Our target was the sulfur relay (sulfurtransferase) complex TusBCD TusD component, DsrE family, from Succinivibrio.

Here is its sequence: MKVLVIIKSPPASQVVHEIATNTIGQLCSNSDVEISGIFFTDSSVSLSSKGICQISSLCNLQENYLKISKNMSIPLFVCGRAFMEQGLAKENICDGFVLSGNMELSMLICSTDKILEF

And here is the starting nanobody, numbered sequentially along the chain: EVQLLESGGGEVQPGGSLRLSCAASGFTVRLNIMSWYRQAPGKQREWVSHILSAGSTEYAESVKGRFTISRDNAKNTLYLQMSSLRAEDTAVYYCARQLQPDDPEHAVWGQGTLVTVKP

A model of the two together, with the target as the first chain:
Amino acid sequence: MKVLVIIKSPPASQVVHEIATNTIGQLCSNSDVEISGIFFTDSSVSLSSKGICQISSLCNLQENYLKISKNMSIPLFVCGRAFMEQGLAKENICDGFVLSGNMELSMLICSTDKILEF
Amino acid sequence: EVQLLESGGGEVQPGGSLRLSCAASGFTVRLNIMSWYRQAPGKQREWVSHILSAGSTEYAESVKGRFTISRDNAKNTLYLQMSSLRAEDTAVYYCARQLQPDDPEHAVWGQGTLVTVKP
Repeated sequence: MKVLVIIKSPPASQVVHEIATNTIGQLCSNSDVEISGIFFTDSSVSLSSKGICQISSLCNLQENYLKISKNMSIPLFVCGRAFMEQGLAKENICDGFVLSGNMELSMLICSTDKILEF
Repeated sequence: EVQLLESGGGEVQPGGSLRLSCAASGFTVRLNIMSWYRQAPGKQREWVSHILSAGSTEYAESVKGRFTISRDNAKNTLYLQMSSLRAEDTAVYYCARQLQPDDPEHAVWGQGTLVTVKP
């Protein structure tokens, strides 16, 4: 079963991100589940910024997503439009995140069996 | 430190084949957008192909059906299989890690490998 995880919540929404990362962890322990990607959009896109690490709790959250990505081979996508609409430059994107557009998101959605949103 | 090292270039006759390799270190090829570009003498660097992190591939029209991009995730290596080579394919070929498919300005580049197709 292929799952796409979409993250919309602001980085400061601590409870939502704890639920999201715990859910991803549970899915990763199930050999019948493949997470095709974690897609950051709406208010969550600033989590992909290098500048998030000025706030230590948010830096820890960014590091958690990066560790999940590396350890479980799950790509981290960021909506390019939402990222730039927040006034952030492409140079500010932390290594380990990939900018994506609506066409790539549409292809990911079409190829997945389930979408989880946080 | 992020590094890309191309190899496999050389001289080949028209109609011949070559396989280019790009060994990556400091990041995971599977999790990134990887591309091949080429630059012929006196010309601008042009896009050849990419493979997205999800595995989707695209090719420039001039190479479609003759070139195949692939990756070996265990070896952390990107490949370009080139066949039915033509004189017009003579160029320095570059491996790149891109932030997004259409943005070479934010790419990390290798040093390049020369492919020469002798007339």

Every structure and outcome you will meet was computed rather than measured, with each mutation judged by its predicted effect on the interface.

## Variant 1: L31T and D103Q

The first variant combined L31T with D103Q, and the pair was predicted to be damaging. In the starting binder, Leu31 of CDR1 rested against the target's Ser73, Ile74 and Pro75, while Asp103 of CDR3 formed a salt bridge with target Lys90. The variant could not be placed reliably. Losing hydrophobic surface or losing the charge could each have been responsible.

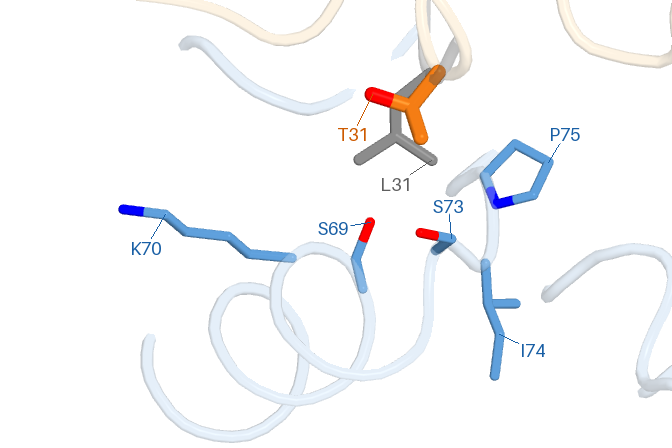
L31T is overlaid on the earlier pose near target Ser73, Ile74 and Pro75, with the old side chain gray, the new one orange and target residues blue. Each close-up shows one of several predicted models, with close polar atoms joined by dashes; the text follows the consensus of the predictions, so the two can differ.

## Variant 2: S56L and D103E

With S56L and D103E, the nanobody was less likely to bind, by the model, than its parent, meaning the best design so far. Binder Ser56, in CDR2, had only grazed target Met107. Glutamate kept the charge at 103 but added length, which may have disturbed the pairing with target Lys90. Without a dependable pose, the contacts could not settle the cause.

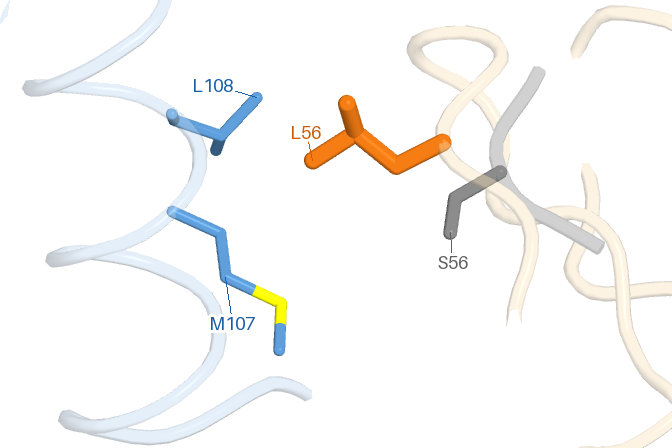
S56L is shown beside target Met107 and Leu108.

## Variant 3: A54R

A54R, on its own, was predicted to be damaging. This CDR2 alanine had sat just within reach of Leu108 on a target helix, and no convincing complex emerged with arginine. A long, charged side chain was probably a poor neighbor for that nonpolar surface.

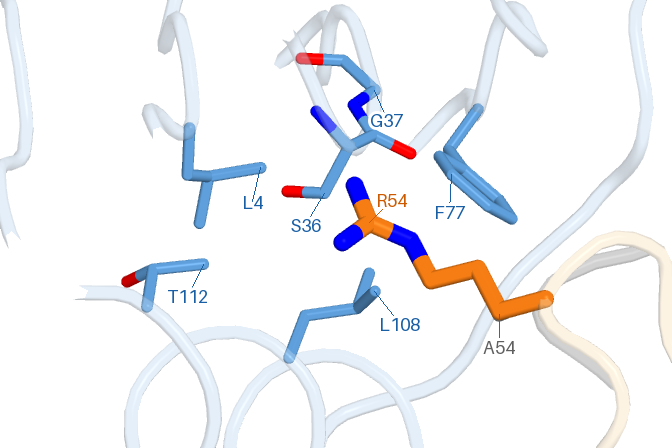
A54R is laid onto the parent's pose, with target residues including Phe77, Leu108 and Thr112.

## Variant 4: L31Y and R97Q

Next came L31Y with R97Q, which lowered the modelled likelihood of binding. Tyrosine put a bulky ring where binder Leu31 had met the target's Ser73 to Pro75 loop. Glutamine removed the charge that Arg97, in the binder's CDR3, had used for a salt bridge with target Asp95. The resulting pose was uncertain, and we cannot divide the blame.

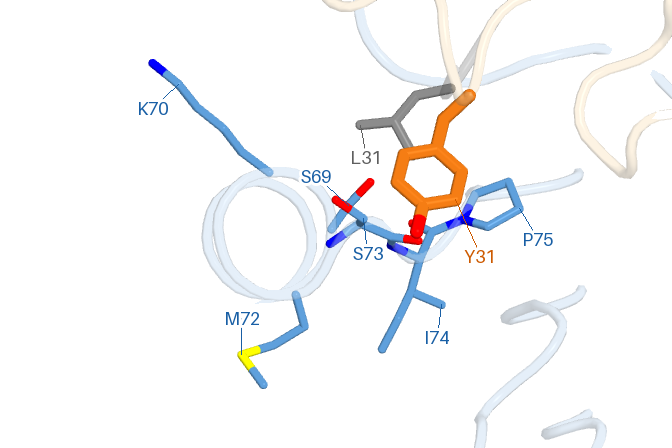
L31Y is superimposed on the parent's pose near target Lys70, Ser73, Ile74 and Pro75.

## Variant 5: R97N

R97N alone made binding less likely, by the model. Asparagine is short and neutral, so it could not reproduce the binder's salt bridge to target Asp95, and the prediction offered no trustworthy arrangement in its place. With only one mutation involved, we can more reasonably infer that the arginine mattered.

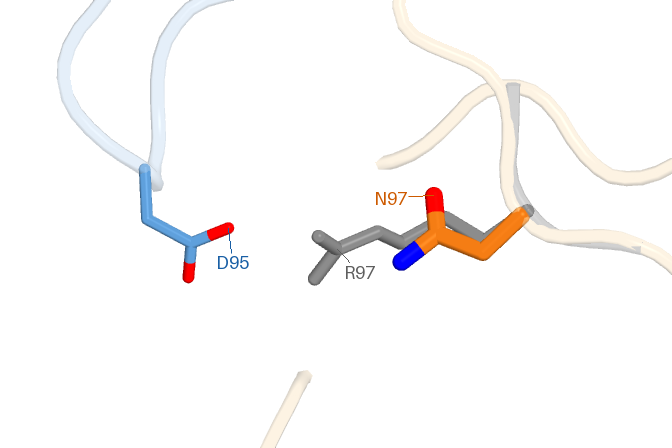
R97N is overlaid on the parent's pose opposite target Asp95.

## Variant 6: L52F and R97K

Pairing L52F with R97K was predicted to be damaging. Binder Leu52, in CDR2, had lain against Glu104 on a target helix, and where phenylalanine would sit remained unresolved. Lysine kept the positive charge at 97, but lacks the reach and forked hydrogen-bonding tip that arginine offered target Asp95. Either mutation might account for the result.

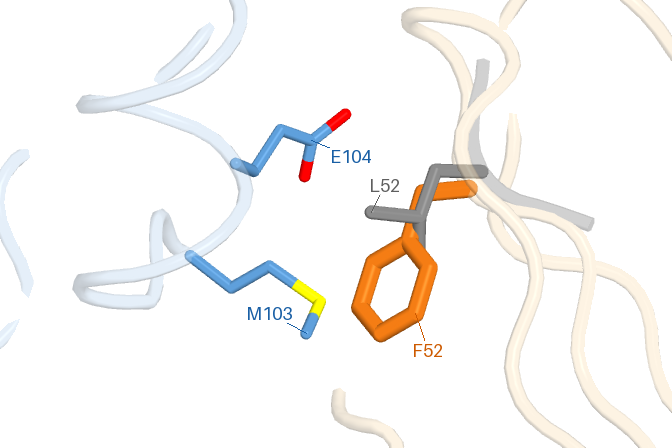
L52F appears next to target Met103 and Glu104.

## Variant 7: N32E

The model rated N32E less likely to bind than the parent. This CDR1 asparagine had made only glancing contact with Val98 on a target strand, and the variant had no reliable pose. So little contact explains little, although a charge beside a hydrophobic residue may have been costly.

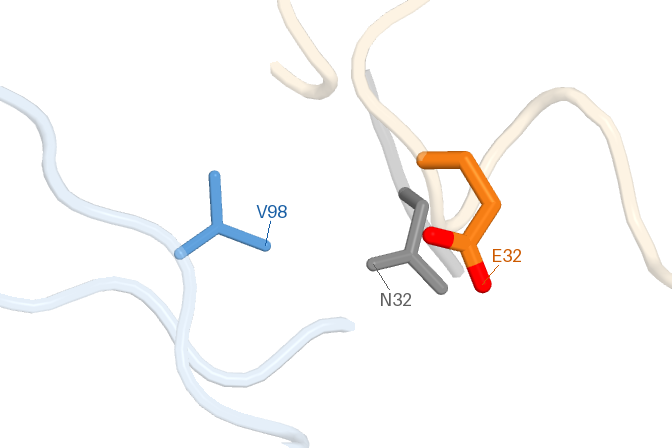
N32E is shown with target Val98.

## Variant 8: L52K

L52K was predicted to be damaging. You might have expected a lysine on the binder to pair with target Glu104, but no credible complex supported that idea. Glutamate also has a nonpolar stem, and leucine's snug contact may have been worth more than a possible charge pair.

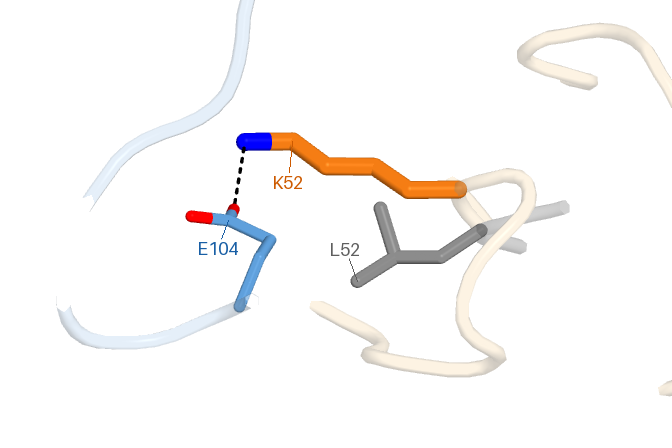
L52K is shown alongside target Glu104.

## Variant 9: R97Y

With R97Y, the predicted chance of binding fell. Tyrosine is large and can donate a hydrogen bond, yet it offered target Asp95 no positive charge, and the binder's placement became doubtful. Taken with R97N, this suggested that polarity alone could not stand in for arginine.

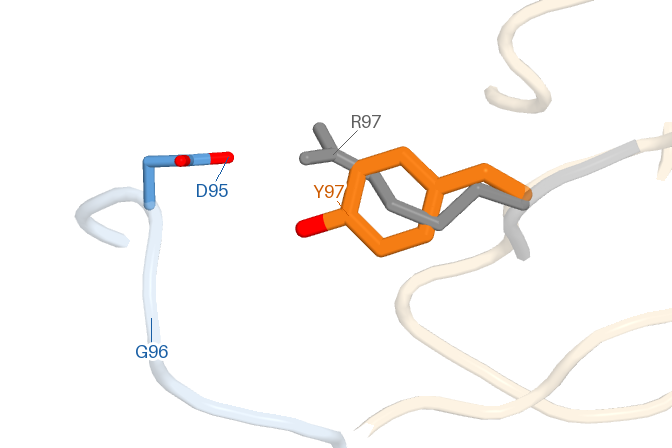
R97Y is laid onto the parent's pose by target Asp95 and Gly96.

## Variant 10: Q100S

For Q100S, the prediction was a damaging effect. Binder Gln100, in CDR3, had done two jobs, hydrogen bonding to target Lys90 and leaning on target Leu99. Serine was probably too short to do both, though the modelled complex was too uncertain to confirm that.

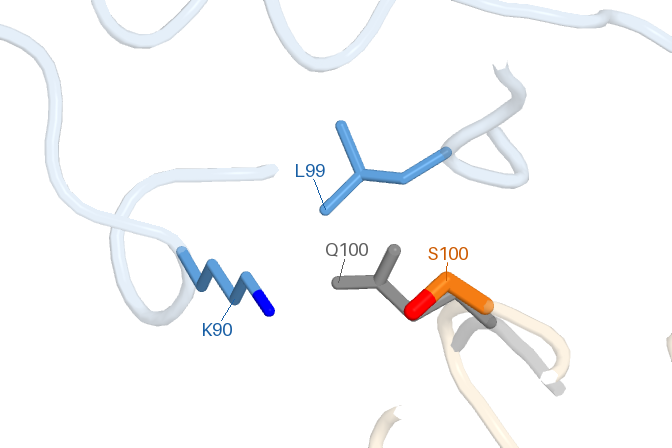
Q100S appears with target Lys90 and Leu99.

## Variant 11: H106D

H106D left the nanobody less likely to bind, by the model. This CDR3 histidine had nestled against Lys90 and Glu91 on a target helix and hydrogen bonded to Glu91. No clear pose survived the mutation. Aspartate might attract the lysine, but losing the ring and facing another acid plausibly outweighed that.

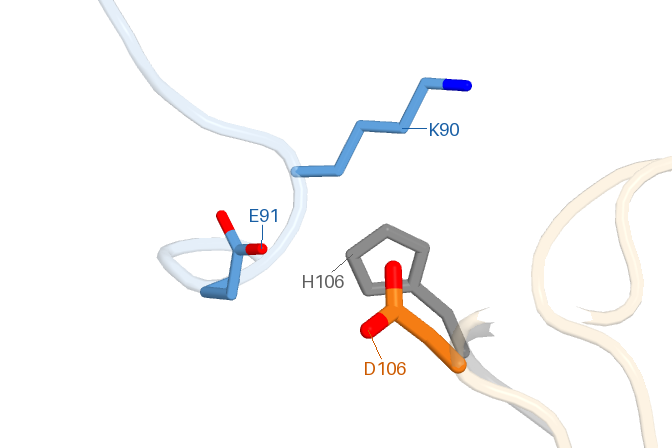
H106D is superimposed on the parent's pose beside target Lys90 and Glu91.

## Variant 12: Q100L and D103N

Together, Q100L and D103N were predicted to be damaging, so the starting design remained the parent. Both binder positions had engaged target Lys90. Leucine could not supply the side-chain hydrogen bond, and asparagine could not supply the salt bridge. Either loss, or both, may explain why the variant lacked a convincing placement.

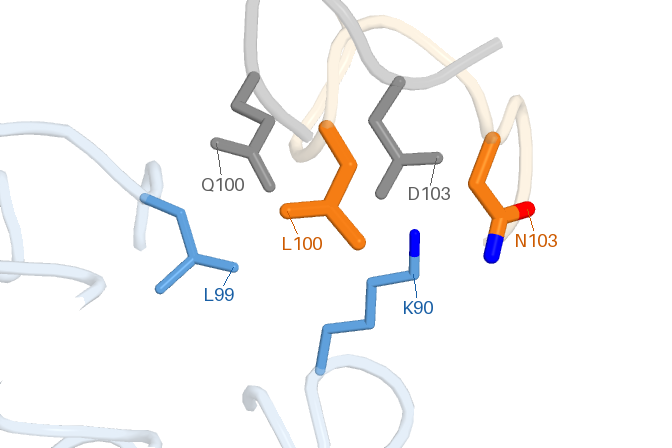
Q100L and D103N are shown near target Lys90 and Leu99.

## Variant 13: A54V and L99I

Together, A54V and L99I were predicted to be advantageous, and this variant became the parent. Where alanine had only brushed target Leu108, binder Val54 now pressed against target Phe77, Met107 and Leu108, a hydrophobic patch suited to a compact, nonpolar side chain.

In CDR3, binder Ile99 kept the contacts with target Lys90 and Ile93, along with a backbone-to-backbone hydrogen bond to the target's own Leu99. It gave up the packing against that leucine, and binder Ser53 eased away from target Pro75. The added contact at 54 is a tempting explanation, but neither mutation was tried alone.

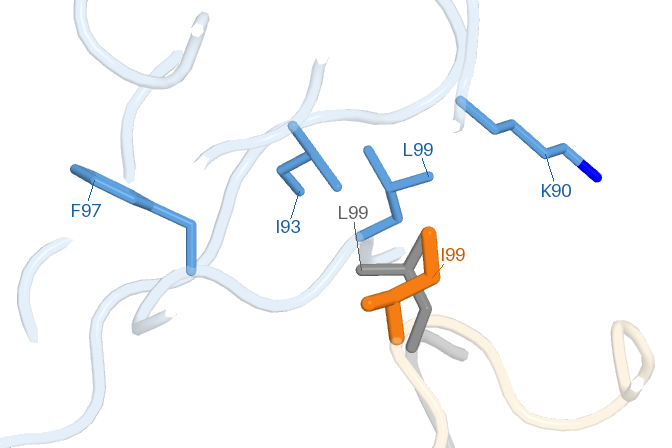
L99I is shown among target Lys90, Ile93, Phe97 and Leu99.

## Variant 14: H106D

On the new parent, H106D was predicted to be severely damaging. It again removed the ring that had met target Lys90 and Glu91, and again left the pose unresolved. Seeing this in two backgrounds strengthened the inference that a short acid suited this spot poorly.

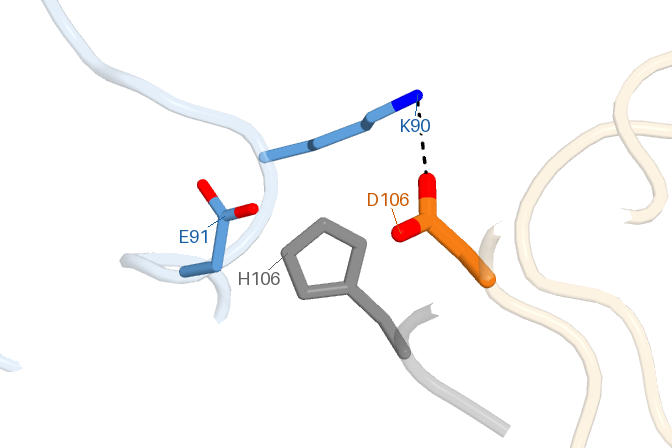
H106D appears beside target Lys90 and Glu91.

## Variant 15: I99F

I99F made binding far less likely, by the model. Binder Ile99 had fitted against target Lys90 and Ile93 while its backbone bonded to target Leu99. Leucine and isoleucine had both been accommodated, but phenylalanine yielded no dependable complex. Perhaps its larger, rigid ring held the two backbones apart.

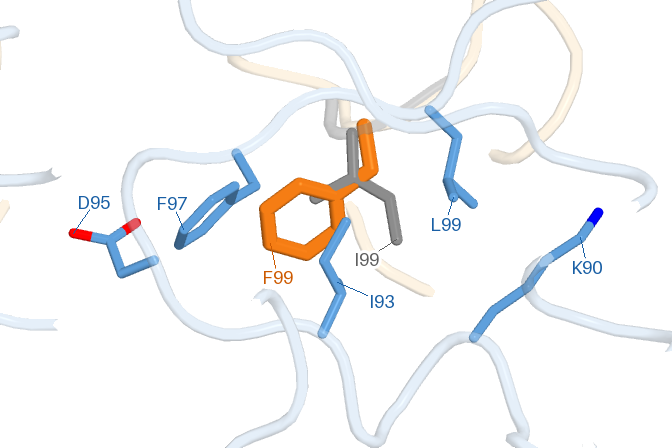
I99F is overlaid on the parent's pose among target Lys90, Ile93, Asp95, Phe97 and Leu99.

## Variant 16: L31W and D103L

The combination of L31W and D103L was predicted to be very damaging. Tryptophan may have crowded the target's Ser73 to Pro75 loop, while leucine removed the charge that had paired with target Lys90. The new contacts could not be read with confidence, and the two effects could not be separated.

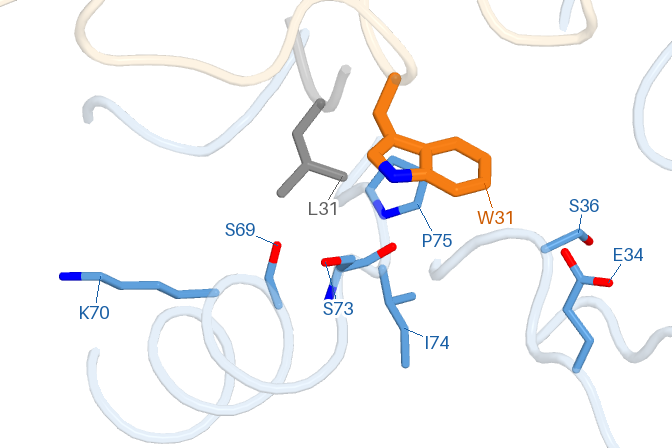
L31W is shown with target residues including Ser73, Ile74 and Pro75.

## Variant 17: S53P

S53P made binding far more likely, by the model, and was kept. In the parent, this CDR2 serine had merely skimmed target Pro75, Phe77 and Val98. Proline settled against Pro75 and Phe77. Its nonpolar ring probably matched those two rings better than a hydroxyl had, and its restricted backbone may also have steadied the loop.

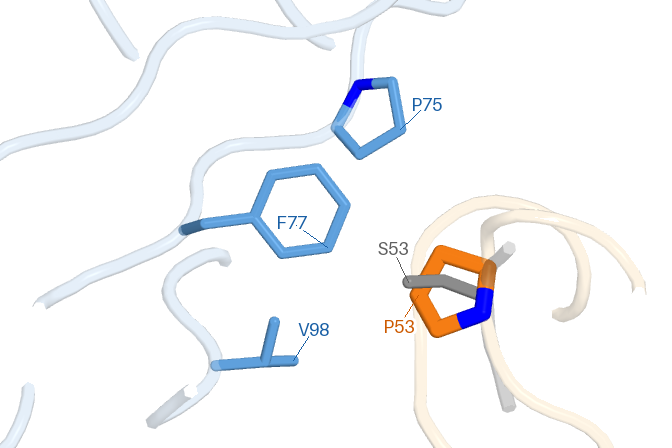
S53P is shown near target Pro75, Phe77 and Val98.

## What the predictions favored

The best design carried S53P, A54V and L99I. By the model, it was far more likely to bind than the start, although confidence in its interface was only moderate.

Here is its sequence: EVQLLESGGGEVQPGGSLRLSCAASGFTVRLNIMSWYRQAPGKQREWVSHILPVGSTEYAESVKGRFTISRDNAKNTLYLQMSSLRAEDTAVYYCARQIQPDDPEHAVWGQGTLVTVKP

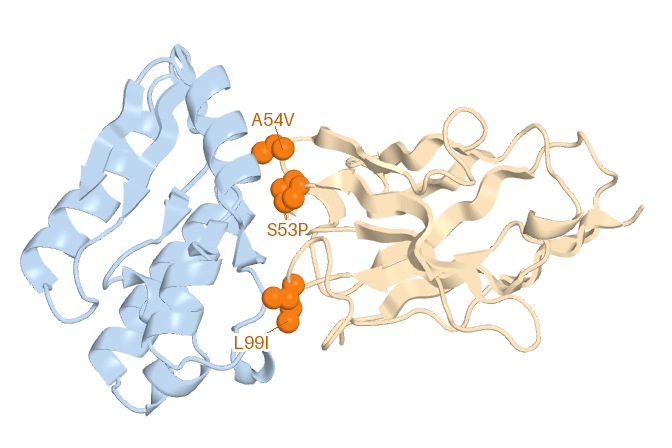
The whole final complex is shown with the target pale blue, the binder pale orange and the S53P, A54V and L99I side chains as orange spheres.

So what did this target want from a binder? In CDR2, the predictions favored compact, nonpolar side chains. In the final complex, binder Pro53 lay against target Pro75 and Phe77, Val54 against target Leu108, and Leu52 against target Glu104. CDR1 added aliphatic contacts, with Leu31 on the target's Ser73 to Pro75 loop and Ile33, which was never varied, on target Val98.

In CDR3, they favored an aliphatic residue at 99 surrounded by specific polar partners. Binder Ile99 ended up both packed against and backbone bonded to target Leu99. Binder Arg97 paired with target Asp95, binder Gln100 and Asp103 both engaged target Lys90, and binder His106 rested on target Lys90 and Glu91. The case for keeping Leu31 and Asp103 was less direct, since they only ever changed alongside another residue.

As for what to avoid in the binder, the predictions argued against glutamate at 32, a long positive side chain at 52 or 54, a neutral replacement at 97, an aromatic ring at 99, a short side chain at 100 and an acid at 106.